# Editing a minibinder against a glycosyl hydrolase domain

The target is glycosyl hydrolase family 20, domain 2, from Lentzea.

Target sequence: MAVRRHDKEPRRRTGQFLLCKGMDIRTIGNAGEAAKLLRRHVHEETGIVLGNSPDGVVMVTHEPAMRGLGEDGYALLVSPNAIMLRAATPAGLLHGVEQLRRLLSPGGRVPAVDLTHLTAPAVAPAWM

Starting binder sequence: MKEEIIKYIKKELIKNYKSKSYIDLSNFAARVFVDNGVKSKDIQKLYKEVEKLIDILEKLKKQ

Predicted starting complex, target first:
């Protein structure tokens, strides 16, 4: 049986985030590959080079406690103040980075969203 | 101000946990932190405090 994967409809929020020169990425946990990819995407799309800082307003967070997201799931929150990408796995973070790229405008603008992408593995119940 | 934000989050989590998933509870806390301008350097510490409560509430659901 094929796994049906459905994103919850992205919740559009008021406003947008503007990427600016001098902004940094903050990573938590095993998020280095995702941060490297995000930095590359932002540079490719806008010319801005995001740095690294514990005060970074672009947060990329590996949170194993969020296992309910599934192996490839993520939660992406964008506000005018900050971007927070969270996932239970490094793979989920990479998927979130790709979603963020799709939202990124050439001028460095990202619409505010509150998006949770759930991935459910194929379920083969023991009773089958 | 940080104390007020945490107090608000805890109150809402206790009020709503039975009908919400772990992910919903965690996302709610993230929204409150971000929407109230909590600095990223402070979010990790504050979030650890919130996660302790969410873990307790999740165990209560399973009783």
């Amino acid at each position: 049986m094929a796994v049906r994967r459905h994103d919850k409809e992205p919740r559009r929020r008021t406003g947008q985030f503007l990427l600016c020169k001098g902004m940094d990425i903050r990573t938590i946990g095993n998020a280095g590959e995702a941060a490297k990819l995000l930095r590359r995407h932002v540079h490719e799309e806008t010319g801005i080079v995001l740095g690294n800082s514990p005060d970074g307003v672009v947060m990329v967070t590996h949170e194993p406690a969020m296992r309910g997201l599934g192996e490839d799931g993520y939660a992406l929150l964008v506000s005018p103040n900050a971007i927070m990408l969270r996932a239970a796995t490094p793979a989920g973070l990479l998927h979130g980075v790709e979603q963020l790229r799709r939202l990124l405008s050439p001028g460095g603008r990202v619409p505010a969203v509150d998006l949770t992408h759930l991935t459910a593995p194929a379920v083969a119940p023991a009773w089958m | 101000m940080k104390e007020e934000i945490i107090k608000y989050i805890k109150k809402e989590l206790i009020k709503n946990y039975k009908s919400k998933s772990y992910i919903d509870l965690s996302n709610f806390a993230a929204r409150v932190f971000v929407d109230n301008g909590v600095k990223s350097k402070d979010i990790q510490k504050l979030y650890k405090e919130v996660e302790k409560l969410i873990d307790i509430l999740e165990k209560l659901k399973k009783q």

All structures and outcomes described here are computational predictions, and none has been tested by experiment.

## Step 1: Q44H

Binder Q44, on helix 3, hydrogen-bonds to target R26 and rests against target I28. Replacing it with histidine is predicted to be neutral, and the starting design remains the parent sequence.

H44 keeps the I28 contact but gives up the hydrogen bond, while binder Y47 stops leaning on target R86. Neither lost interaction appears to contribute much.

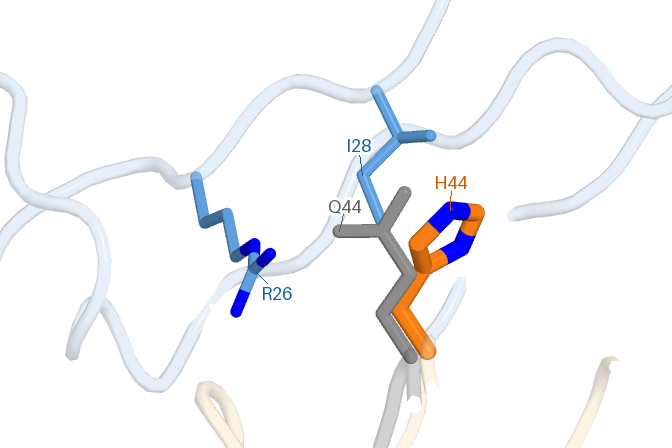
Q44H beside target R26 and I28, with the old side chain in gray, the new one in orange and target residues in blue. The close-ups each come from a single predicted structure, whose polar contacts are dashed; a bond that most other predictions lack is treated as absent in the text.

## Step 2: S40A

Binder S40, also on helix 3, hydrogen-bonds to the backbone of the target loop formed by P54, D55 and G56. It also touches target M59 and bonds through its own backbone to target R26. The edit to alanine is predicted to impair binding and is dropped.

Only the M59 contact survives. Alanine is serine without the hydroxyl, so the likely cost is the loss of that group's bonds to the loop.

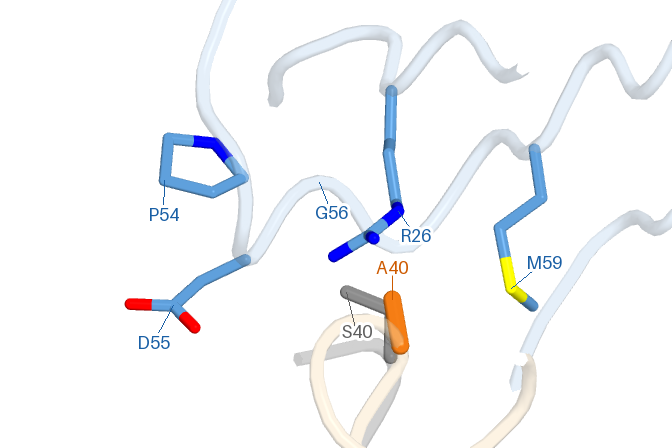
S40A with target R26, P54, D55, G56 and M59.

## Step 3: Q44E

Glutamate puts a negative charge in place of binder Q44, the neighbor of target R26 and I28. Predicted affinity is essentially unchanged, so the parent sequence stays.

E44 forms a salt bridge with R26 and still meets I28, and binder K41 gains a backbone-to-backbone hydrogen bond with target P54. The cost of stripping water from the charged groups may cancel what their pairing earns.

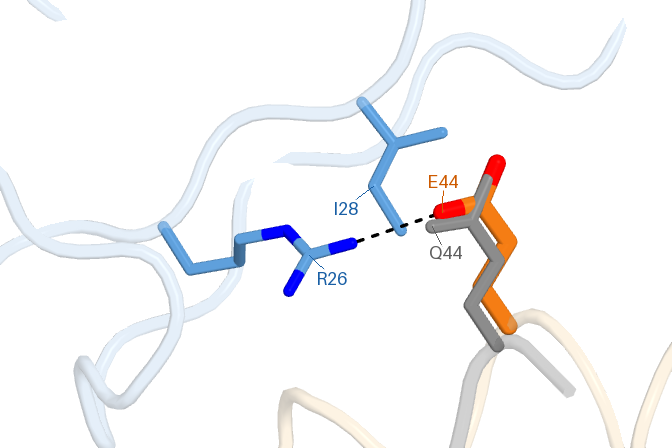
Q44E with target R26 and I28.

## Step 4: S40Y

A large aromatic side chain replaces binder S40, which bonds to the target's P54–G56 loop. The edit is strongly disfavored by the calculation and is discarded.

The binder shifts, leaving Y40 only grazing target R26. Binder I43 parts from target M59 and M84, and binder Y47 no longer rests on target R86. The ring probably cannot fit where serine sits and dislodges helix 3.

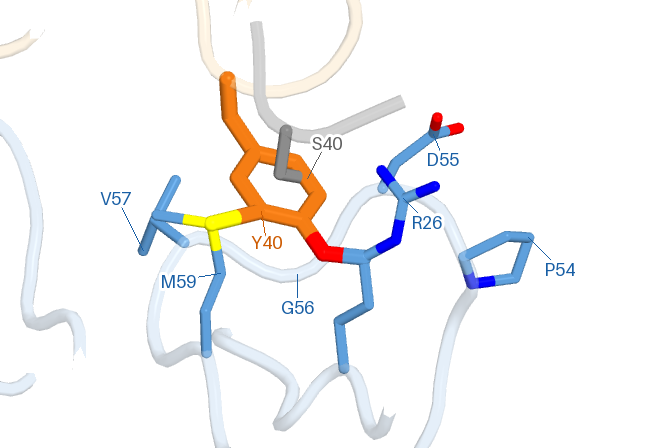
S40Y with target R26, P54, D55, G56, V57 and M59.

## Step 5: A30R

Binder A30, on helix 2, lies at the very edge of contact with the target strand residues L77, M84 and R86. Arginine here is predicted to be neutral and is not adopted.

R30 lies along M84 and R86 and forms a salt bridge with target E63, but brings its positive charge close to that of R86. Binder Y47 loses its hold on R86, and binder Q44 its bond to target R26. The added packing and ion pair seem to be offset by repulsion and lost contacts.

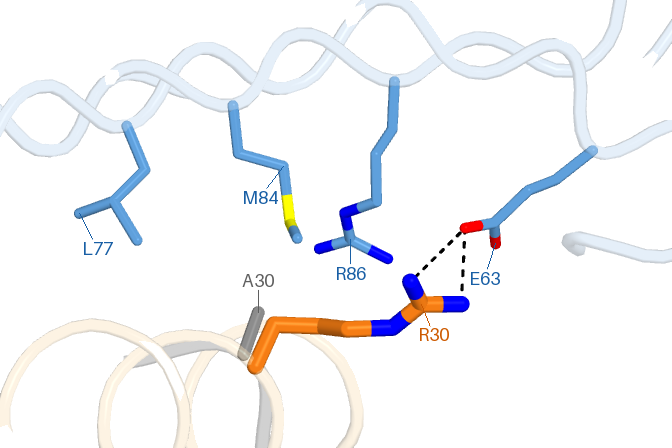
A30R with target E63, L77, M84 and R86.

## Step 6: I23V

Binder I23, on helix 2, sits against target M66 and the helical residues G68 and L69. Valine, one carbon smaller, is predicted to improve binding, and I23V enters the parent sequence.

V23 retains the same partners. Nearby, binder S26 now touches M66 and adds a backbone hydrogen bond to target R86. The smaller side chain may let this part of the helix settle closer while preserving the hydrophobic contact.

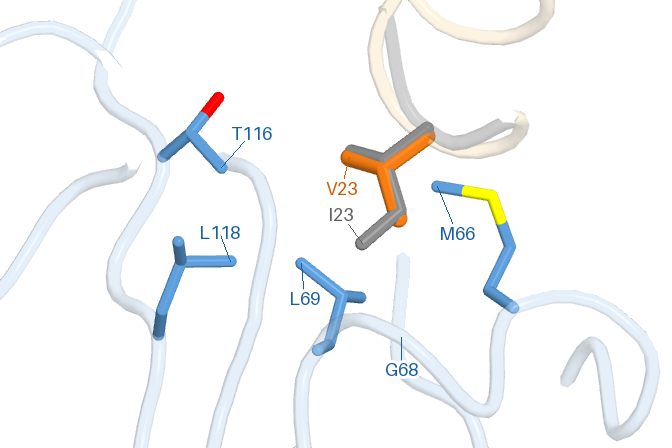
I23V with target M66, G68, L69, T116 and L118.

## Step 7: E51I

Binder E51, on helix 3, lies near target E63, which carries the same negative charge. With isoleucine in its place, predicted affinity is much lower, and the edit is rejected.

I51 scarcely reaches E63, and binder S26 loses its backbone bond to target R86. The contacts do not explain so large a penalty. Removing an apparent charge repulsion is evidently no guarantee of a predicted gain.

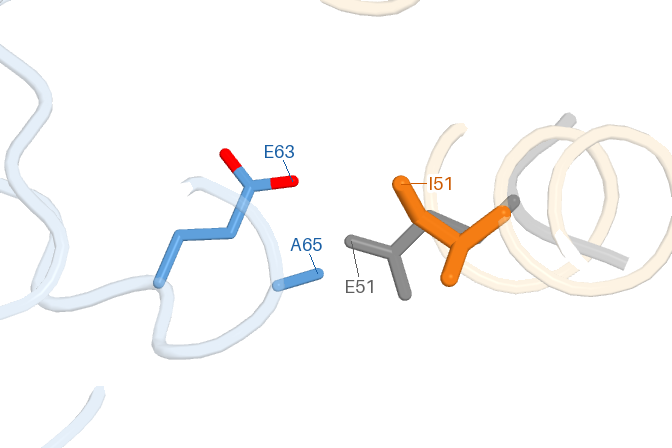
E51I with target E63 and A65.

## Step 8: S40A

Alanine is tried again, now alongside V23, at a position where binder S40 still bonds to target R26 and the P54–G56 loop. The variant underperforms in silico, and serine stays.

A40 keeps both the backbone bond to R26 and the contact with target M59, but loses the bonds to the loop. This points more specifically to the hydroxyl as the valuable feature.

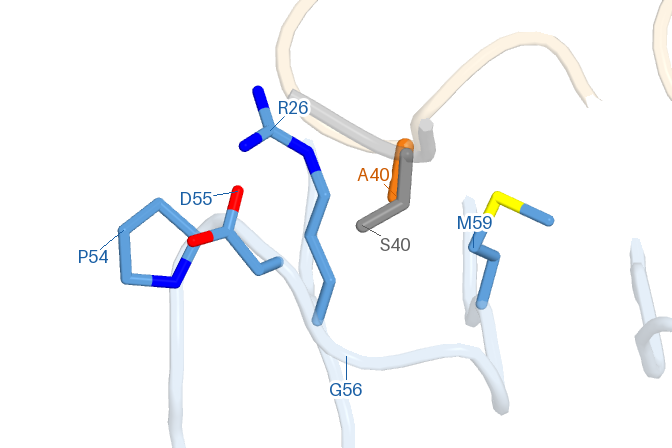
S40A in the V23 binder, with target R26, P54, D55, G56 and M59.

## Step 9: N27F

Binder N27, on helix 2, hydrogen-bonds to the target strand residues R86 and T116. Phenylalanine is predicted to be highly deleterious and is not kept.

The calculation cannot place this binder reliably, so no new contacts can be read from it. A bulky ring with no hydrogen-bonding groups plausibly both crowds the site and leaves asparagine's polar partners unsatisfied.

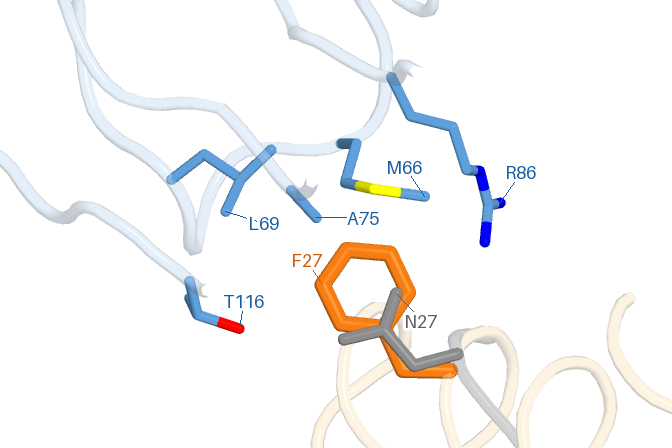
N27F with target M66, L69, A75, R86 and T116.

## Step 10: G37Q

Binder G37, in the loop between helices 2 and 3, only brushes target N81. The calculation disfavors glutamine, so the parent sequence retains glycine.

Q37 makes fuller contact with N81, while binder S26 loses its backbone bond to target R86. Glycine can adopt backbone angles that strain other residues, and the turn may need that freedom more than it needs another contact.

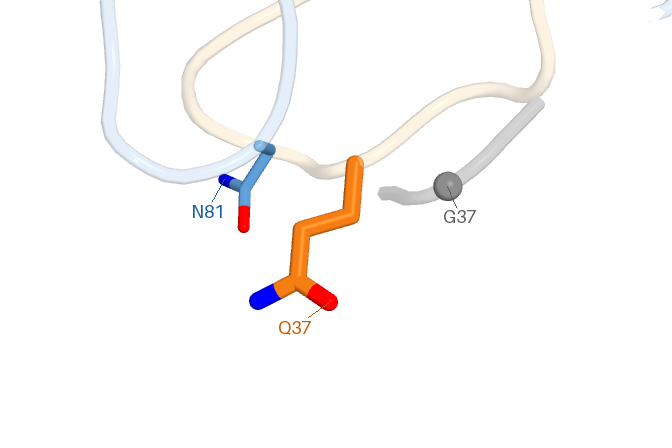
G37Q with target N81.

## Step 11: I43V

Binder I43, on helix 3, nestles against the target strand residues M59 and M84. Shortening it to valine lowers predicted affinity, and the edit is set aside.

V43 loses M59 and hardly reaches M84. Binder S40 also loses its bond to target D55, and binder S26 its backbone bond to target R86. The same trim that is favored at position 23 seems here to leave a gap in a hydrophobic patch.

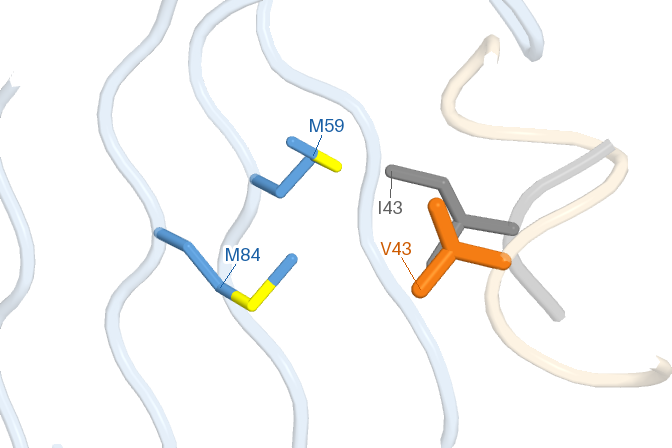
I43V with target M59 and M84.

## Step 12: D35M

Binder D35, on helix 2, forms a salt bridge with R13 in a target loop. Methionine is predicted to impair binding severely and is not carried forward.

M35 rests against target S79 instead, and binder V34 loses its backbone hydrogen bond to target N81. A nonpolar contact with a small polar residue is probably a poor substitute for the interactions securing this end of the helix.

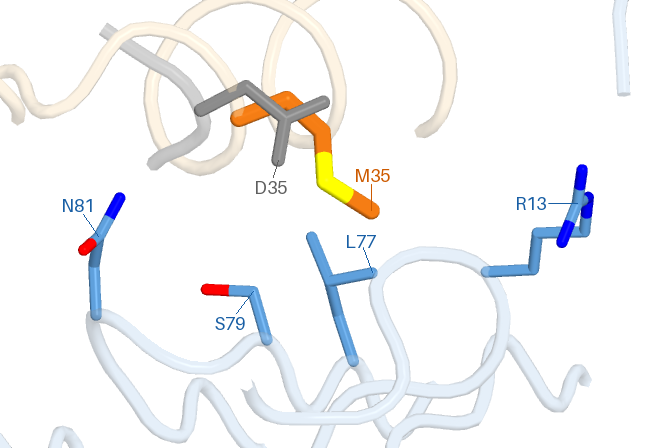
D35M with target R13, L77, S79 and N81.

## Step 13: S40R

Long, positively charged arginine replaces binder S40 beside the target's P54–G56 loop and M59. This variant underperforms by a wide margin in silico, leaving the parent sequence unchanged.

The binder moves, and R40 lies against target V57 with none of serine's bonds. Binder V34 picks up target S79 and binder Y47 bonds to target E63, but binder I43 leaves target M84. As with tyrosine, the new side chain appears too large for the original arrangement.

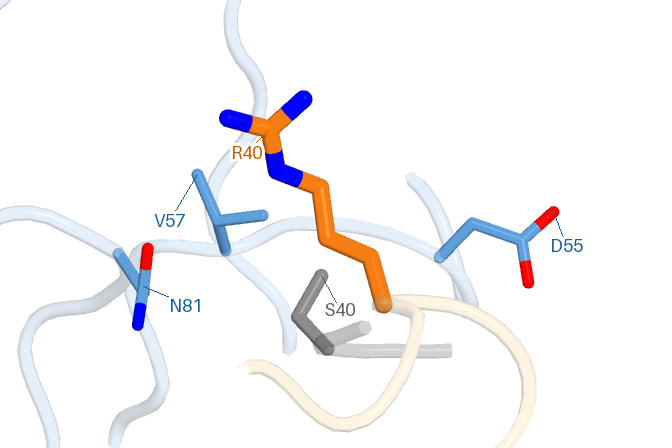
S40R with target D55, V57 and N81, the old binder being superimposed on the new pose.

## Step 14: A30M

In the current parent sequence, binder A30 touches target R86. The methionine variant outperforms in silico, so A30M joins I23V in the parent sequence.

M30 reaches target M84 as well as R86. Binder S40 loses its backbone bond to target R26, binder Y47 loses its bond to R86, and binder E51 is no longer close to target E63. Methionine probably succeeds by filling the space that arginine reaches in step 5, without setting a positive charge beside R86.

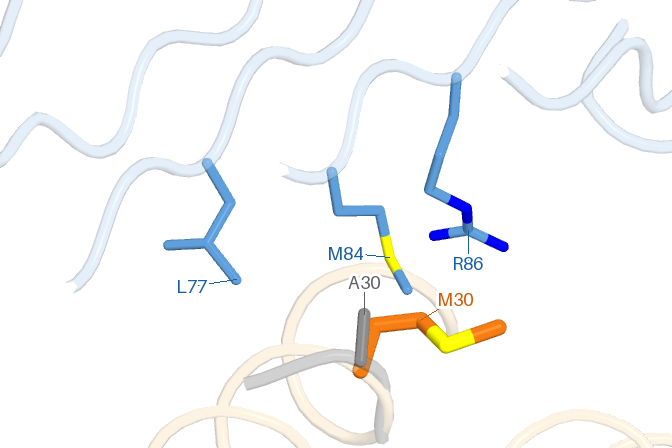
A30M with target L77, M84 and R86.

## Step 15: S40A

With M30 in place, binder S40 bonds to the target's P54–G56 backbone and touches target M59. Alanine is predicted to be deleterious, and serine is retained.

A40 contacts M59 alone. The penalty recurs in each parent sequence tested, which suggests that better packing elsewhere does not make the loop bonds dispensable.

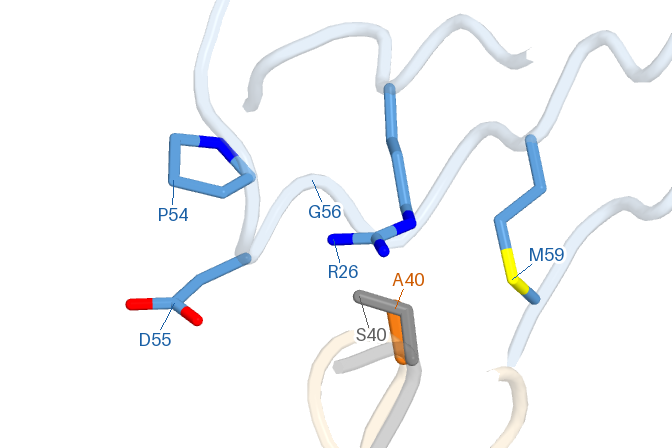
S40A in the V23 and M30 binder, with target R26, P54, D55, G56 and M59.

## Step 16: M30T

Binder M30, lying across target M84 and R86, is exchanged for threonine. Predicted affinity falls sharply, and methionine stays.

T30 touches both residues and even hydrogen-bonds to R86, but binder I43 loses contact with M84. Shortness alone is an unlikely explanation, since alanine is tolerated here. Threonine's polar, β-branched side chain may suit both the helix and the neighboring hydrophobic patch poorly.

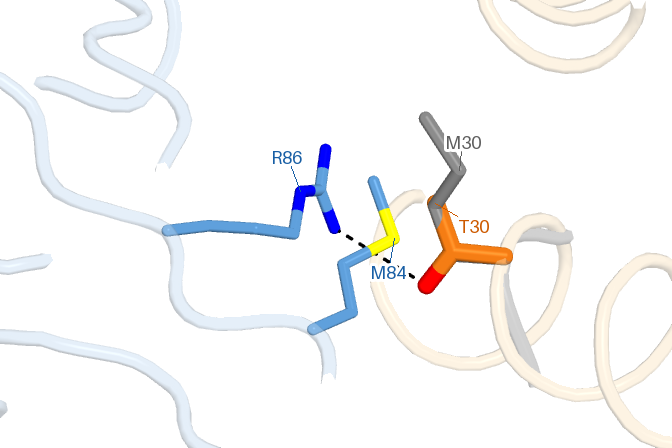
M30T with target M84 and R86.

## Step 17: Q44H

Histidine is revisited in the current parent sequence, where binder Q44 still bonds to target R26 and touches target I28. The calculation shows no clear preference, and glutamine remains.

H44 keeps only I28. Binder S40 trades its bonds to target P54 and D55 for packing against D55 and a backbone bond to R26, and binder D24 gains a salt bridge with target K8. These changes seem to balance, and position 44 again looks permissive.

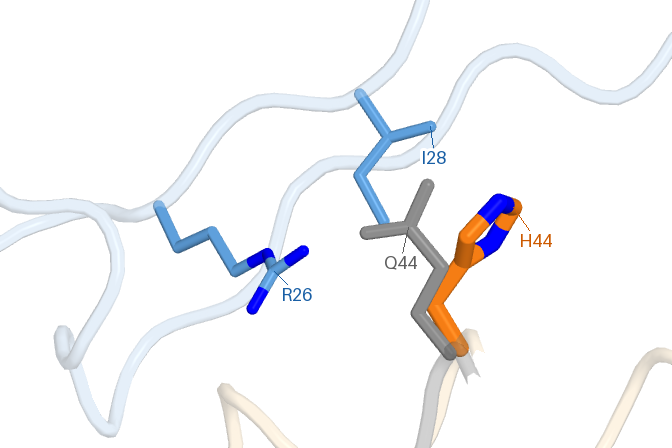
Q44H in the V23 and M30 binder, with target R26 and I28.

## Step 18: S40M

Flexible, nonpolar methionine replaces binder S40, removing the hydroxyl that bonds to the target's P54–G56 loop. The edit is predicted to impair binding and is not adopted.

M40 spreads over target G56, V57, M59, A82 and M84 and bonds through its backbone to target R26, while binder I43 loses M59. Flexibility may spare it the larger penalty of tyrosine or arginine, but broader contact apparently cannot replace serine's hydrogen bonds.

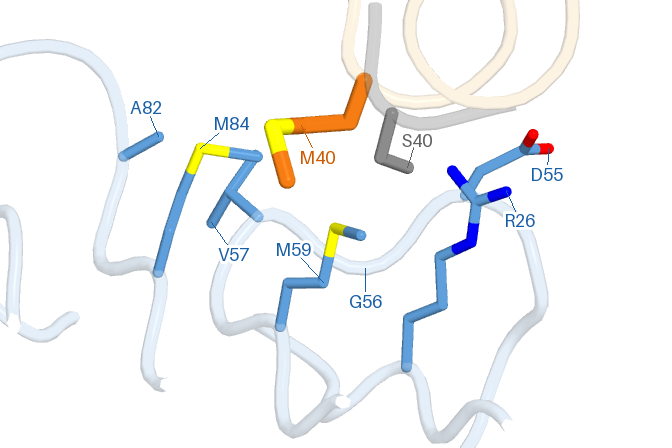
S40M with target R26, D55, G56, V57, M59, A82 and M84.

## The final design

The best design carries I23V and A30M. Its predicted affinity is much higher than that of the starting binder, and its interface is modelled with confidence.

Final binder sequence: MKEEIIKYIKKELIKNYKSKSYVDLSNFAMRVFVDNGVKSKDIQKLYKEVEKLIDILEKLKKQ

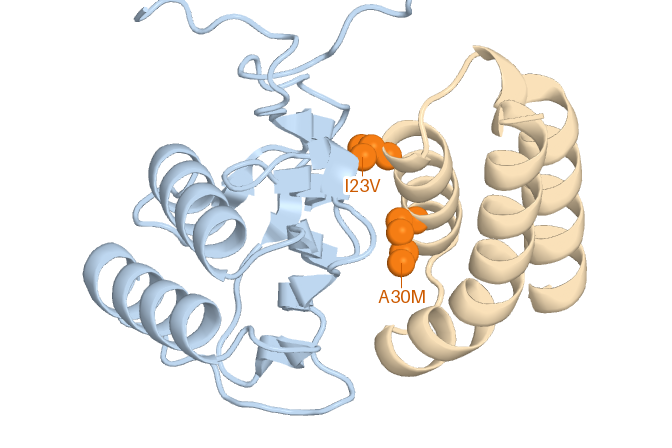
The whole final complex, with the target in pale blue, the binder in pale orange and the side chains that differ from the start as orange spheres.

## What this target wants from a binder

The predictions favor hydrophobic side chains sized to each site on helices 2 and 3. Binder position 23 does better with compact valine against target M66, G68 and L69. Position 43 needs the reach of isoleucine to meet target M59 and M84, and position 30 prefers a long, uncharged methionine across target M84 and R86. Binder Y22, S26, R31 and V34 also make contacts, though no edit tests them.

The calculations also favor keeping specific polar partners: binder N27 for target R86 and T116, binder D35 for target R13, and the small hydroxyl-bearing binder S40 for the target's P54–G56 backbone. Glycine is preferred at binder position 37 and, for reasons the contacts leave unclear, glutamate at 51. Position 44 accepts glutamine, histidine or glutamate.

The edits to avoid, by these predictions, are those that add bulk at position 40, put threonine at 30, shorten 43, or exchange the polar residues at 27, 35, 40 and 51 for nonpolar ones. An extra contact, hydrogen bond or salt bridge does not by itself raise predicted affinity, and has to be weighed against what the rest of the interface loses.